The target was the YCII-related domain-containing protein from Polyporaceae, and the starting design was a 63-residue minibinder. Its second and third helices are joined by a loop; another loop precedes the second helix, and a short tail follows the third. The model could not settle how this design sat on the target, so no starting contact could be trusted. Structures and outcomes alike were computed by a structure prediction model; no assay measured any of them.

Target sequence: MSQADWTPPTYKHNYFLVYIPDVPNAQRSKHHDAHIKHSLPLIQNGTIKLGGALLPQTSKTTDPDVLKNVIGSWIILRAESIEKAWETIKQDPFYTSGEVWDTEKITVTPAYTGMPEVKFD

Starting design, the first reference: SEEELLEELRREIREIARKDPRGRGAAEYLLEAVDEAESGEKSIESLVKLVKIFIRLENYGAF

The predicted pose of the binder on its target:
């Protein structure tokens, strides 16, 4: 491969890191079914590429009870623009309920992964 | 067979919804996804992955 023909790979889609702290005493159990029902089609079609729970700074992910004290969500979200990413987030029952996600503390940042094949463990 | 696998997935999805009635909406979506796999509109591999994600989210709520 000559230097003149080589370009670094680019992804075909825009991805955003969404950081979502919870409100105090977030009602996750109350809104769980609606949140999962909303999320499954988005996971299936690749709009939600990856996601997980935020944990207190004292948490150890090697602890079997680690999910006992969830304090928010994080999502890698596919969207055509930052505006579209926000539209998607605002449709989530955890957002619309006003009782789970702290809508005033959400951040959405364009993100590029250098390690797309990494698996945990 | 594929037909047997799809029926087994339906049973599993329904059992999870029976144990936690608040998961019935998500289970209904997944049962439709099983129908789509049966018709050939979705791959069975894709369906199995989605059901595994559903089970994890129902048990742990880590999202």
């Amino acid at each position: 491969m000559s230097q003149a023909d080589w370009t670094p790979p680019t992804y075909k889609h825009n991805y955003f890191l969404v950081y979502i702290p919870d409100v105090p005493n977030a009602q996750r159990s109350k809104h769980h079914d609606a949140h999962i029902k909303h999320s499954l089609p988005l996971i299936q079609n690749g709009t939600i590429k990856l996601g997980g729970a935020l944990l207190p700074q004292t948490s150890k992910t090697t602890d079997p009870d680690v999910l006992k004290n969830v304090i928010g969500s994080w999502i890698i979200l596919r969207a055509e623009s930052i505006e579209k990413a926000w539209e998607t987030i605002k449709q989530d029952p955890f957002y619309t309920s006003g009782e789970v996600w702290d809508t005033e503390k959400i951040t959405v940042t364009p993100a590029y992964t250098g390690m797309p094949e990494v698996k945990f463990d | 067979s594929e037909e047997e696998l799809l029926e087994e997935l339906r049973r599993e999805i329904r059992e999870i919804a029976r144990k936690d009635p608040r998961g019935r909406g998500a289970a209904e979506y997944l049962l439709e996804a099983v129908d789509e796999a049966e018709s050939g509109e979705k791959s069975i591999e894709s369906l199995v992955k989605l059901v595994k994600i559903f089970i994890r989210l129902e048990n742990y709520g880590a999202f």

## Variant 1: positions 23 and 58

p.Gly23Lys/p.Glu58Asn placed a positive charge in the loop before helix 2 and replaced an acid on helix 3 with a neutral amide. Predicted affinity was essentially unchanged, and the starting design remained the reference. Neither version had a dependable placement on the target, so the contacts could not explain the result or show what either residue did.

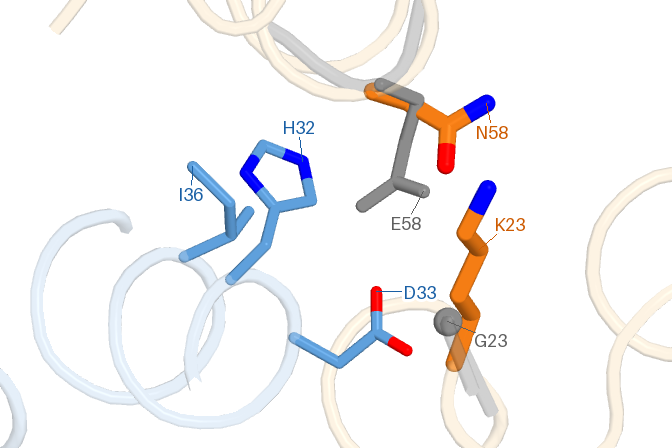
p.Gly23Lys/p.Glu58Asn, close-up at position 58, with the old side chain gray, the new one orange and target residues His32, Asp33 and Ile36 blue. Dashes in these pictures mark polar contacts in a single prediction; a bond that most other predictions lack is treated as absent in the text.

## Variant 2: positions 25 and 26

p.Gly25Leu/p.Ala26Ser changed two small residues at the start of helix 2. The variant ranked better and became the reference. A readable interface now appeared: Leu25 lay against the target's Asp33 and Ala34, and the backbones of both edited residues hydrogen-bonded to Asp33. The Ser26 side chain also bonded to Asp33 and to the backbone of target Lys37. Serine's hydroxyl probably helped, since alanine has no polar group to offer, but the two edits were not separated.

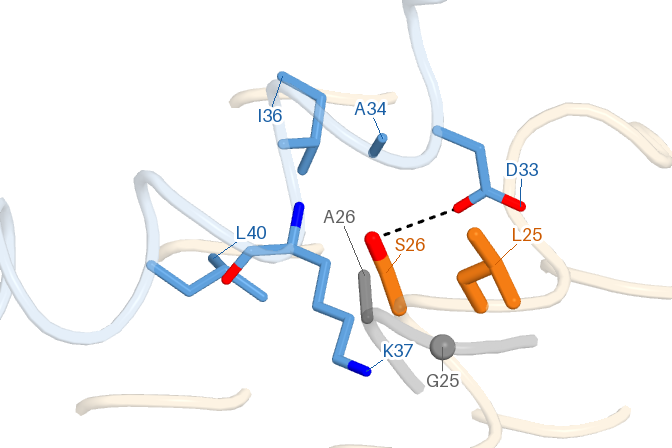
p.Gly25Leu/p.Ala26Ser, close-up at position 26, with target residues Asp33, Ala34, Ile36, Lys37 and Leu40.

## Variant 3: positions 49 and 57

p.Lys49Gln/p.Leu57Asp altered two helix 3 residues. Predicted binding was weaker, so the reference stayed in place. There, Lys49 only grazed the target's Gln44, while Leu57 rested on Ile36. The variant lost its dependable placement, leaving no new contacts to compare. A charged aspartate would be expected to suit oily Ile36 poorly, though the pair of edits leaves the blame unproven.

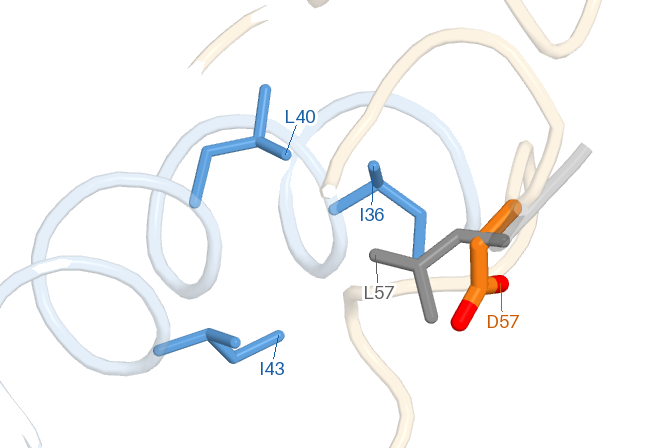
p.Leu57Asp, with the variant laid onto the earlier design's pose near target residues Ile36, Leu40 and Ile43.

## Variant 4: positions 23, 26 and 63

p.Gly23Lys/p.Ser26Glu/p.Phe63Trp touched the loop before helix 2, the helix itself and the end of the tail. It ranked far worse and was set aside. In the reference, Ser26 held its bonds to target Asp33 and Lys37. Phe63 lay among His35, Ser39, Ile43, Ile48, Gly51, Gly52 and Ile75, with backbone bonds to His35 and Ser73. None of this could be read reliably in the variant. Glu26 would put negative charge near Asp33, one plausible cost among three edits.

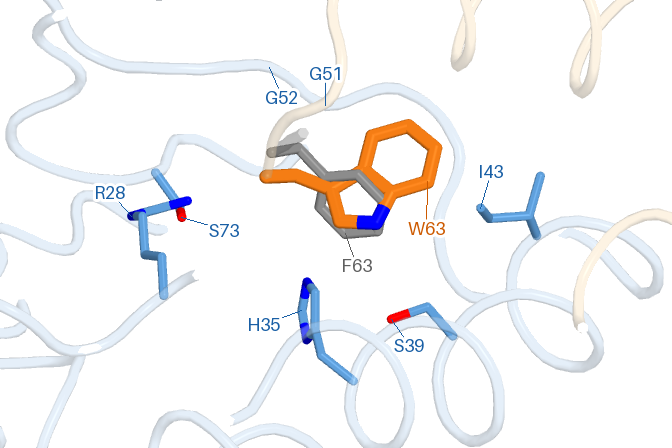
p.Phe63Trp, with target residues Arg28, His35, Ser39, Ile43, Gly51, Gly52 and Ser73.

## Variant 5: positions 22, 29 and 60

p.Arg22Lys/p.Tyr29Gln/p.Tyr60Gln removed two aromatic rings and shortened a basic loop residue. The calculation strongly disfavored it, and the reference was kept. Before the edits, Arg22 hydrogen-bonded to target Ser29 and lay along His32, Tyr29 covered Lys37, Leu40 and Pro41, and Tyr60 brushed Leu67. The variant had no trustworthy placement. Losing the broad Tyr29 ring may have mattered, because glutamine offers less nonpolar surface to Leu40 and Pro41, but no edit was tested alone.

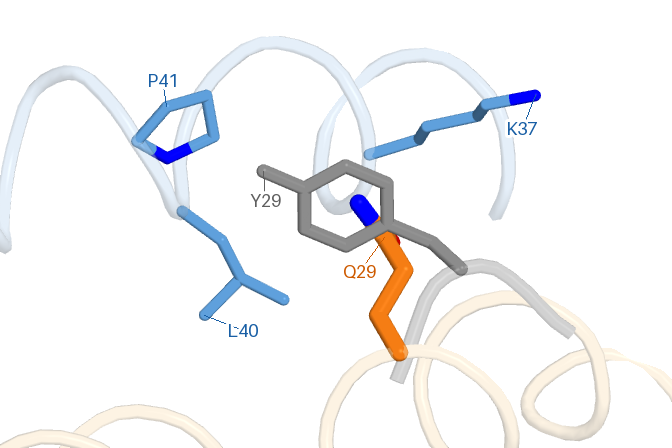
p.Tyr29Gln, with target residues Lys37, Leu40 and Pro41.

## Variant 6: positions 22, 60 and 63

p.Arg22Glu/p.Tyr60Thr/p.Phe63Leu reversed a loop charge and trimmed two aromatic residues. Predicted affinity rose, and this variant became the reference. Glu22 lost the bond to target Ser29 and made only light contact there and with Lys30 and Asp33. Thr60 settled against Leu67. Leu63 covered less surface than Phe63, mainly His35 and Gly51, but kept its backbone bonds to His35 and Ser73 and added one to Arg28. The smaller tail residue may simply have fitted better; the gain belongs to the set.

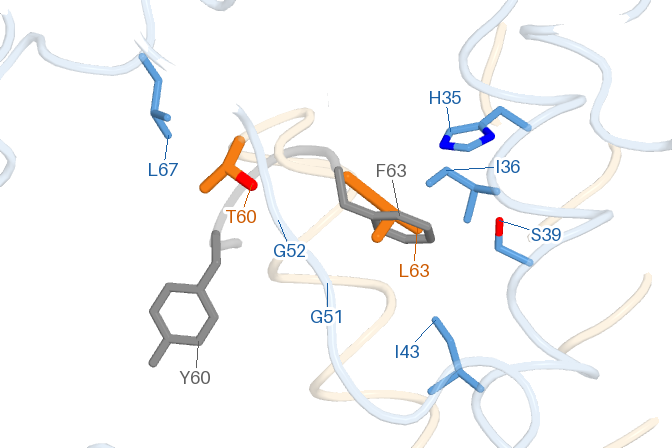
p.Tyr60Thr/p.Phe63Leu, with target residues His35, Ile36, Ser39, Ile43, Gly51, Gly52 and Leu67.

## Variant 7: positions 22, 50 and 61

p.Glu22Lys/p.Leu50Trp/p.Gly61Lys edited the loop, the middle of helix 3 and the tail. It ranked worse, leaving the reference unchanged. Trp50 kept contact with target Gln44 but lost Leu40, which Leu50 had also covered. Lys22 still made only light contact, with Ser29 and Asp33, whereas Lys61 lay against His32, a residue Gly61 had merely brushed. Tryptophan's bulk may have fitted poorly beside Leu40, though this variant alone could not assign the loss.

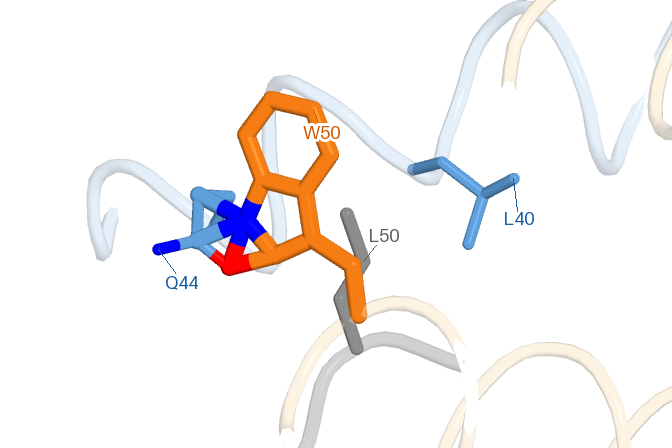
p.Leu50Trp, with target residues Leu40 and Gln44.

## Variant 8: position 61

p.Gly61Lys was made alone, just beyond helix 3. The edit was predicted to be helpful, and the variant became the reference. Lys61 again lay against the target's His32, probably because its long side chain could cover a surface that glycine, with no side chain, could not. Glu22 also settled on Ser29, and Leu50 reached Ile43. Since this edit helped by itself, the loss in the preceding variant more likely came from position 22, position 50 or both.

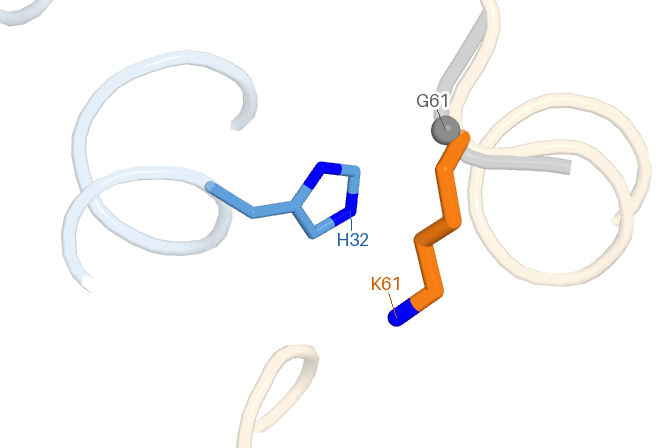
p.Gly61Lys, with target residue His32.

## Variant 9: positions 50 and 58

p.Leu50Glu/p.Glu58Asp introduced one acid on helix 3 and shortened another. Predicted binding was far weaker, and the reference held. Leu50 had covered the target's Leu40, Ile43 and Gln44; Glu50 kept only Gln44. Glu58 had both hydrogen-bonded to His32 and lain against it, while Asp58 scarcely reached it. A charge facing Leu40 and Ile43 is a likely penalty, but the shorter acid may have contributed too.

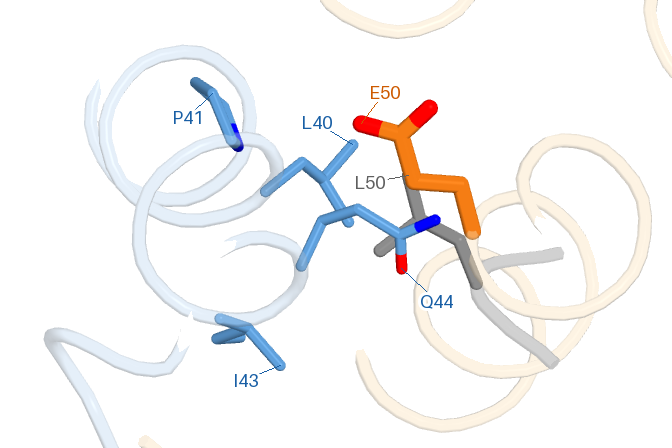
p.Leu50Glu, with target residues Leu40, Pro41, Ile43 and Gln44.

## Variant 10: positions 22 and 61

p.Glu22Ala/p.Lys61Arg cut back the loop residue and exchanged one basic tail residue for another. It was disfavored by the calculation, so the reference stood. Glu22 had lain on target Ser29 and His32; Ala22 only brushed His32 and Asp33. Arg61 kept the contact with His32 that Lys61 had made. The visible loss was therefore at position 22, where alanine is probably too short, although Leu63 also lost Ile36.

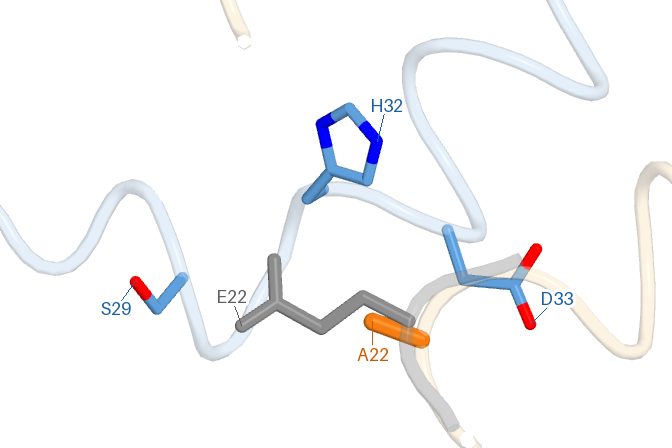
p.Glu22Ala, with target residues Ser29, His32 and Asp33.

## Variant 11: positions 50, 57 and 63

p.Leu50Gly/p.Leu57Phe/p.Leu63Gln changed two nonpolar helix 3 residues and the last residue of the tail. The variant ranked far worse and was not adopted. Gly50 barely met the target's Leu40 and Gln44 and lost Ile43. Phe57 still covered Ile36. Gln63 lost everything Leu63 had held: His35, Ile36, Gly51 and the backbone bonds to Arg28, His35 and Ser73. Less nonpolar surface at 50 and 63 is a reasonable explanation, with their shares unknown.

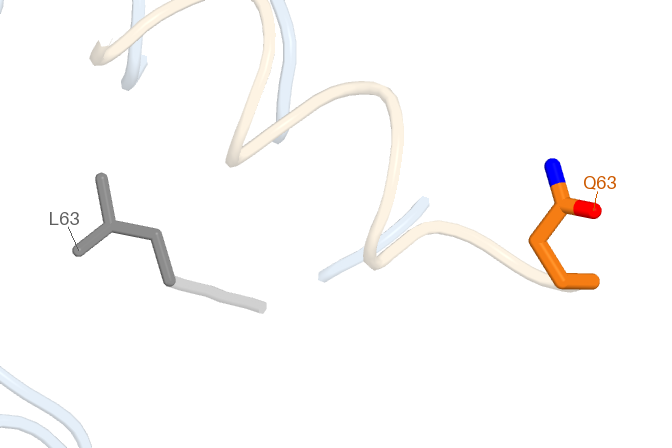
p.Leu63Gln, with the old binder laid onto the new pose and no target residue close enough to be drawn.

## Variant 12: positions 25 and 46

p.Leu25Glu/p.Ser46Asp added an acid to helix 2 and another to helix 3. Predicted affinity hardly moved, and the reference was retained. Glu25 kept its backbone bond to target Asp33 and still lay against it, despite the like charges, but lost Lys37. Asp46 lost the hydrogen bond Ser46 had made to Gln44. These contacts would suggest some cost, so they do not explain the level result.

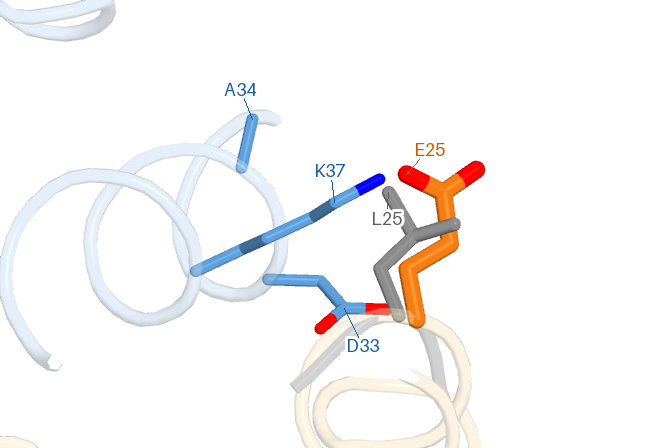
p.Leu25Glu, with target residues Asp33, Ala34 and Lys37.

## Variant 13: positions 25, 46 and 57

p.Leu25Gln/p.Ser46Ile/p.Leu57Lys mixed polar, oily and charged replacements across helices 2 and 3. Predicted affinity fell sharply, and the reference was unchanged. Leu25 had covered target Asp33 and Lys37, Ser46 had bonded to Gln44, and Leu57 had rested on Ile36. No reliable placement remained in the variant. Lysine's charge would probably be unwelcome beside Ile36, as one contribution among three edits.

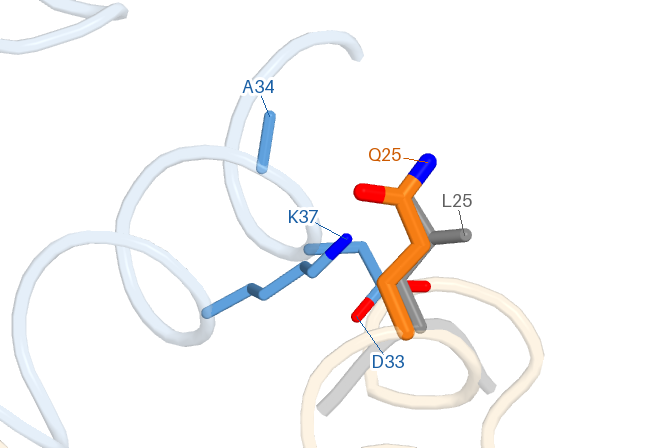
p.Leu25Gln, with the variant laid onto the earlier design's pose near target residues Asp33, Ala34 and Lys37.

## Variant 14: positions 21, 50 and 58

p.Pro21Arg/p.Leu50Thr/p.Glu58Gln edited the first loop and two sites on helix 3. As a set they were predicted to be harmless, neither raising nor lowering the ranking, and the reference remained. Arg21 only grazed target Asp33, as Pro21 had. Thr50 kept Leu40 but lost Ile43 and Gln44. Gln58 preserved the hydrogen bond to His32, which fits a polar, uncharged side chain of similar length.

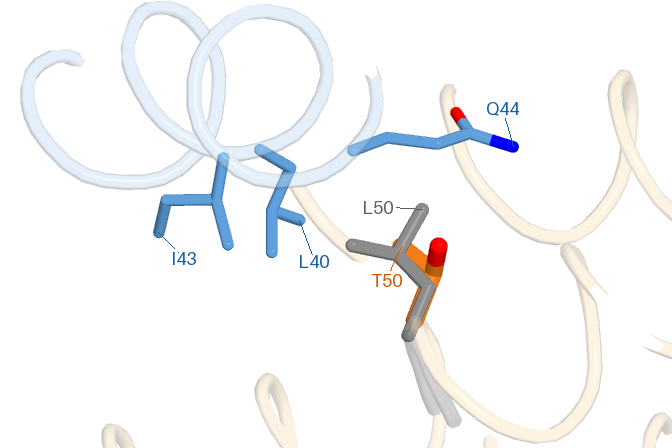
p.Leu50Thr, with target residues Leu40, Ile43 and Gln44.

## Variant 15: positions 22 and 50

p.Glu22Arg/p.Leu50Ile restored a basic residue in the loop and moved a branch in a helix 3 side chain. The variant ranked worse, and the reference was kept. Arg22 gained a hydrogen bond to target Ser29 but gave up His32. Ile50 retained Leu40, Ile43 and Gln44. Ser46 lost its bond to Gln44 while Tyr29 gained one. With gains and losses so balanced, the contacts leave the decline unexplained.

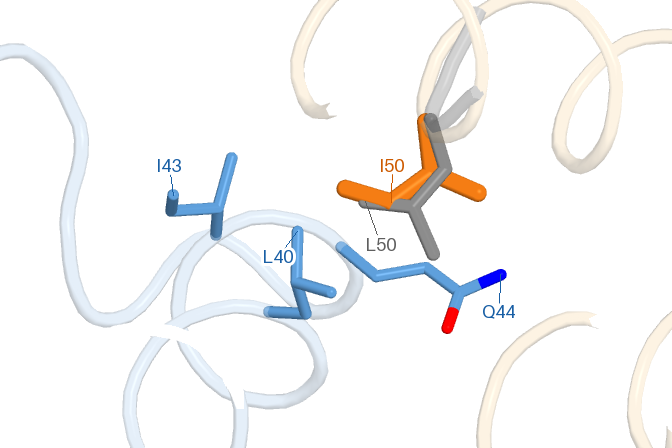
p.Leu50Ile, with target residues Leu40, Ile43 and Gln44.

## Variant 16: position 30

p.Leu30Met was a single edit on helix 2. It made almost no difference to predicted binding, so the reference was not replaced. Met30 rested on target Leu40 just as Leu30 had, probably because both side chains are nonpolar and similar in size. Elsewhere, Ser26 lost its side-chain bonds to the backbones of Asp33 and Lys37, while Tyr29 gained one to Gln44.

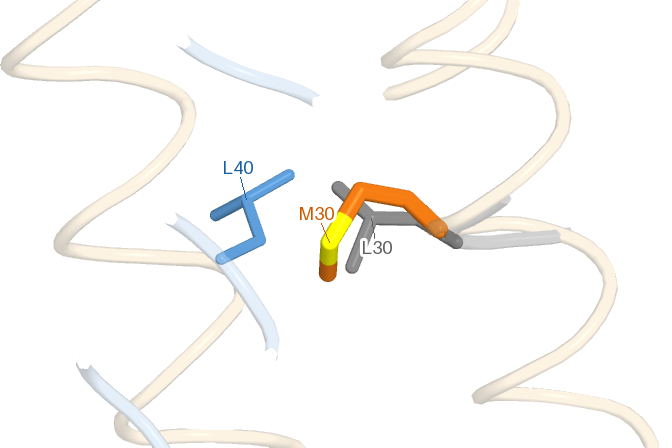
p.Leu30Met, with target residue Leu40.

## Variant 17: positions 22, 29 and 62

p.Glu22Tyr/p.Tyr29Ile/p.Ala62Val put a ring in the loop, removed one from helix 2 and enlarged a tail residue. It ranked far worse, and the reference continued. Glu22 had lain on target Ser29 and His32, Tyr29 on Leu40 and Pro41, and Ala62 had lightly touched Gly52, Ala53 and Leu67. The variant's placement was unreliable. Isoleucine is oily but lacks tyrosine's broad ring, a possible reason for part of the loss.

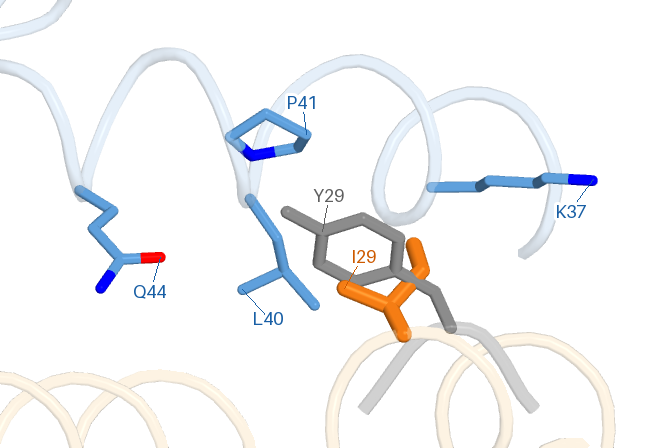
p.Tyr29Ile, with target residues Lys37, Leu40, Pro41 and Gln44.

## Variant 18: positions 42 and 62

p.Lys42Arg/p.Ala62Ile edited the loop between helices 2 and 3 and the tail. Predicted binding was much weaker, and the reference stayed. Yet both edited residues gained contacts: Arg42 hydrogen-bonded to target Gln44, while Ile62 covered Leu67 and formed a backbone-to-backbone bond with Ala53. Elsewhere, Glu22 lost Ser29, Leu50 lost Ile43 and Glu58 no longer lay against His32. The bulkier Ile62 may have disturbed the fit, but the contacts do not establish that.

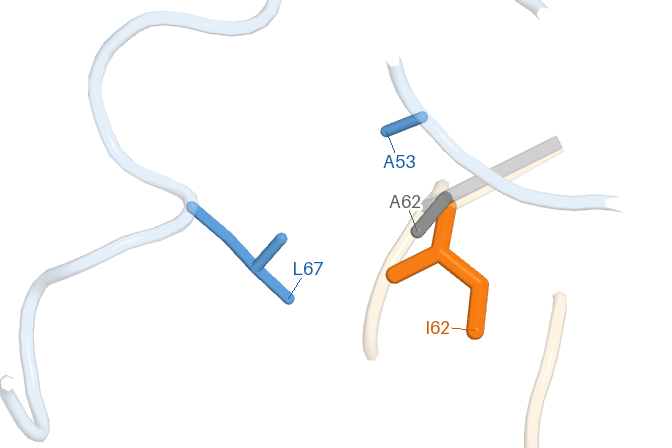
p.Ala62Ile, with target residues Ala53 and Leu67.

## Variant 19: positions 23 and 33

p.Gly23Ala/p.Ala33Val made two small side chains slightly larger, one in the first loop and one on helix 2. The pair was favored by the calculation and became the reference. Ala23 still only brushed target Asp33, and Val33 made slight contact with Gln44. Lys42 gained a hydrogen bond to Gln44 as Ser46 lost its own. Such modest changes do not clearly explain the gain, and neither edit was isolated.

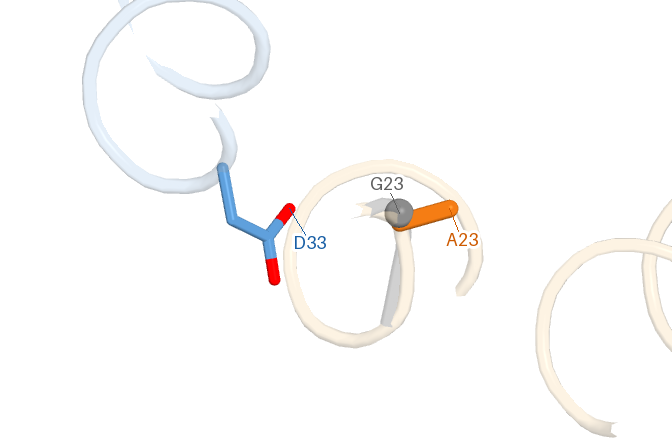
p.Gly23Ala, with target residue Asp33.

## The best design and what the target wants

This last reference was the best design overall, and it ranked far better than the starting design.

Final design: SEEELLEELRREIREIARKDPEARLSAEYLLEVVDEAESGEKSIESLVKLVKIFIRLENTKAL

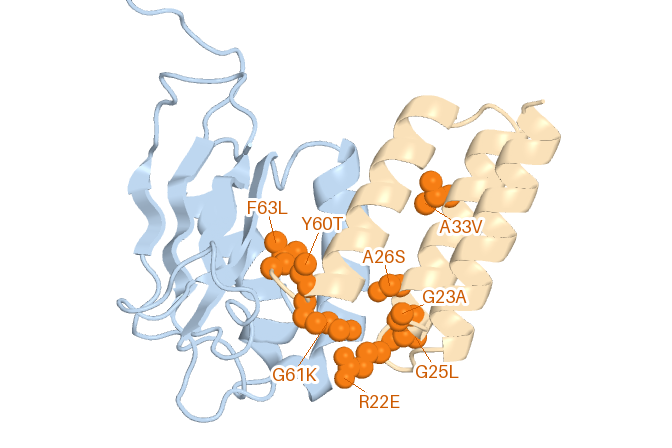
The whole final complex, with the target pale blue, the binder pale orange and the side chains that differ from the start shown as orange spheres.

The predictions favor a binder that lays helices 2 and 3 over the target's helical surface, with the tail reaching Arg28, His35, Gly51 and Ser73. Ser26 is a polar anchor at Asp33 and Lys37; the variant with glutamate there fared far worse, though in company. Leu25 accompanies it, but the glutamate variant ranked level, so leucine is not strictly required.

Leu40, Ile43 and Ile36 call for nonpolar cover. Tyr29 and Leu30 meet Leu40, and methionine serves as well as leucine at 30. Both variants that replaced Tyr29 ranked far worse, always with other edits. Leucine is the safest choice at 50: the variants with glycine or glutamate there ranked far worse, those with tryptophan or isoleucine worse, and the one with threonine level. At 57, leucine suits Ile36; acidic and basic replacements both appeared in losing sets, and so did phenylalanine, even though it kept the contact.

Around His32, a lysine at 61 has the clearest support, having helped alone. Glu58 adds a hydrogen bond that glutamine can preserve, whereas aspartate falls short. Glu22 is the preferred loop residue so far, but every test of its replacements included other edits.

At the tail, Leu63 combines a modest nonpolar side chain with backbone bonds; the sets containing tryptophan or glutamine there did far worse. Small Ala62 is prudent, since both variants that enlarged it lost heavily. Above all, the predictions advise against placing charge on the oily patch, trimming its side chains away, or assuming that an added contact means stronger predicted binding.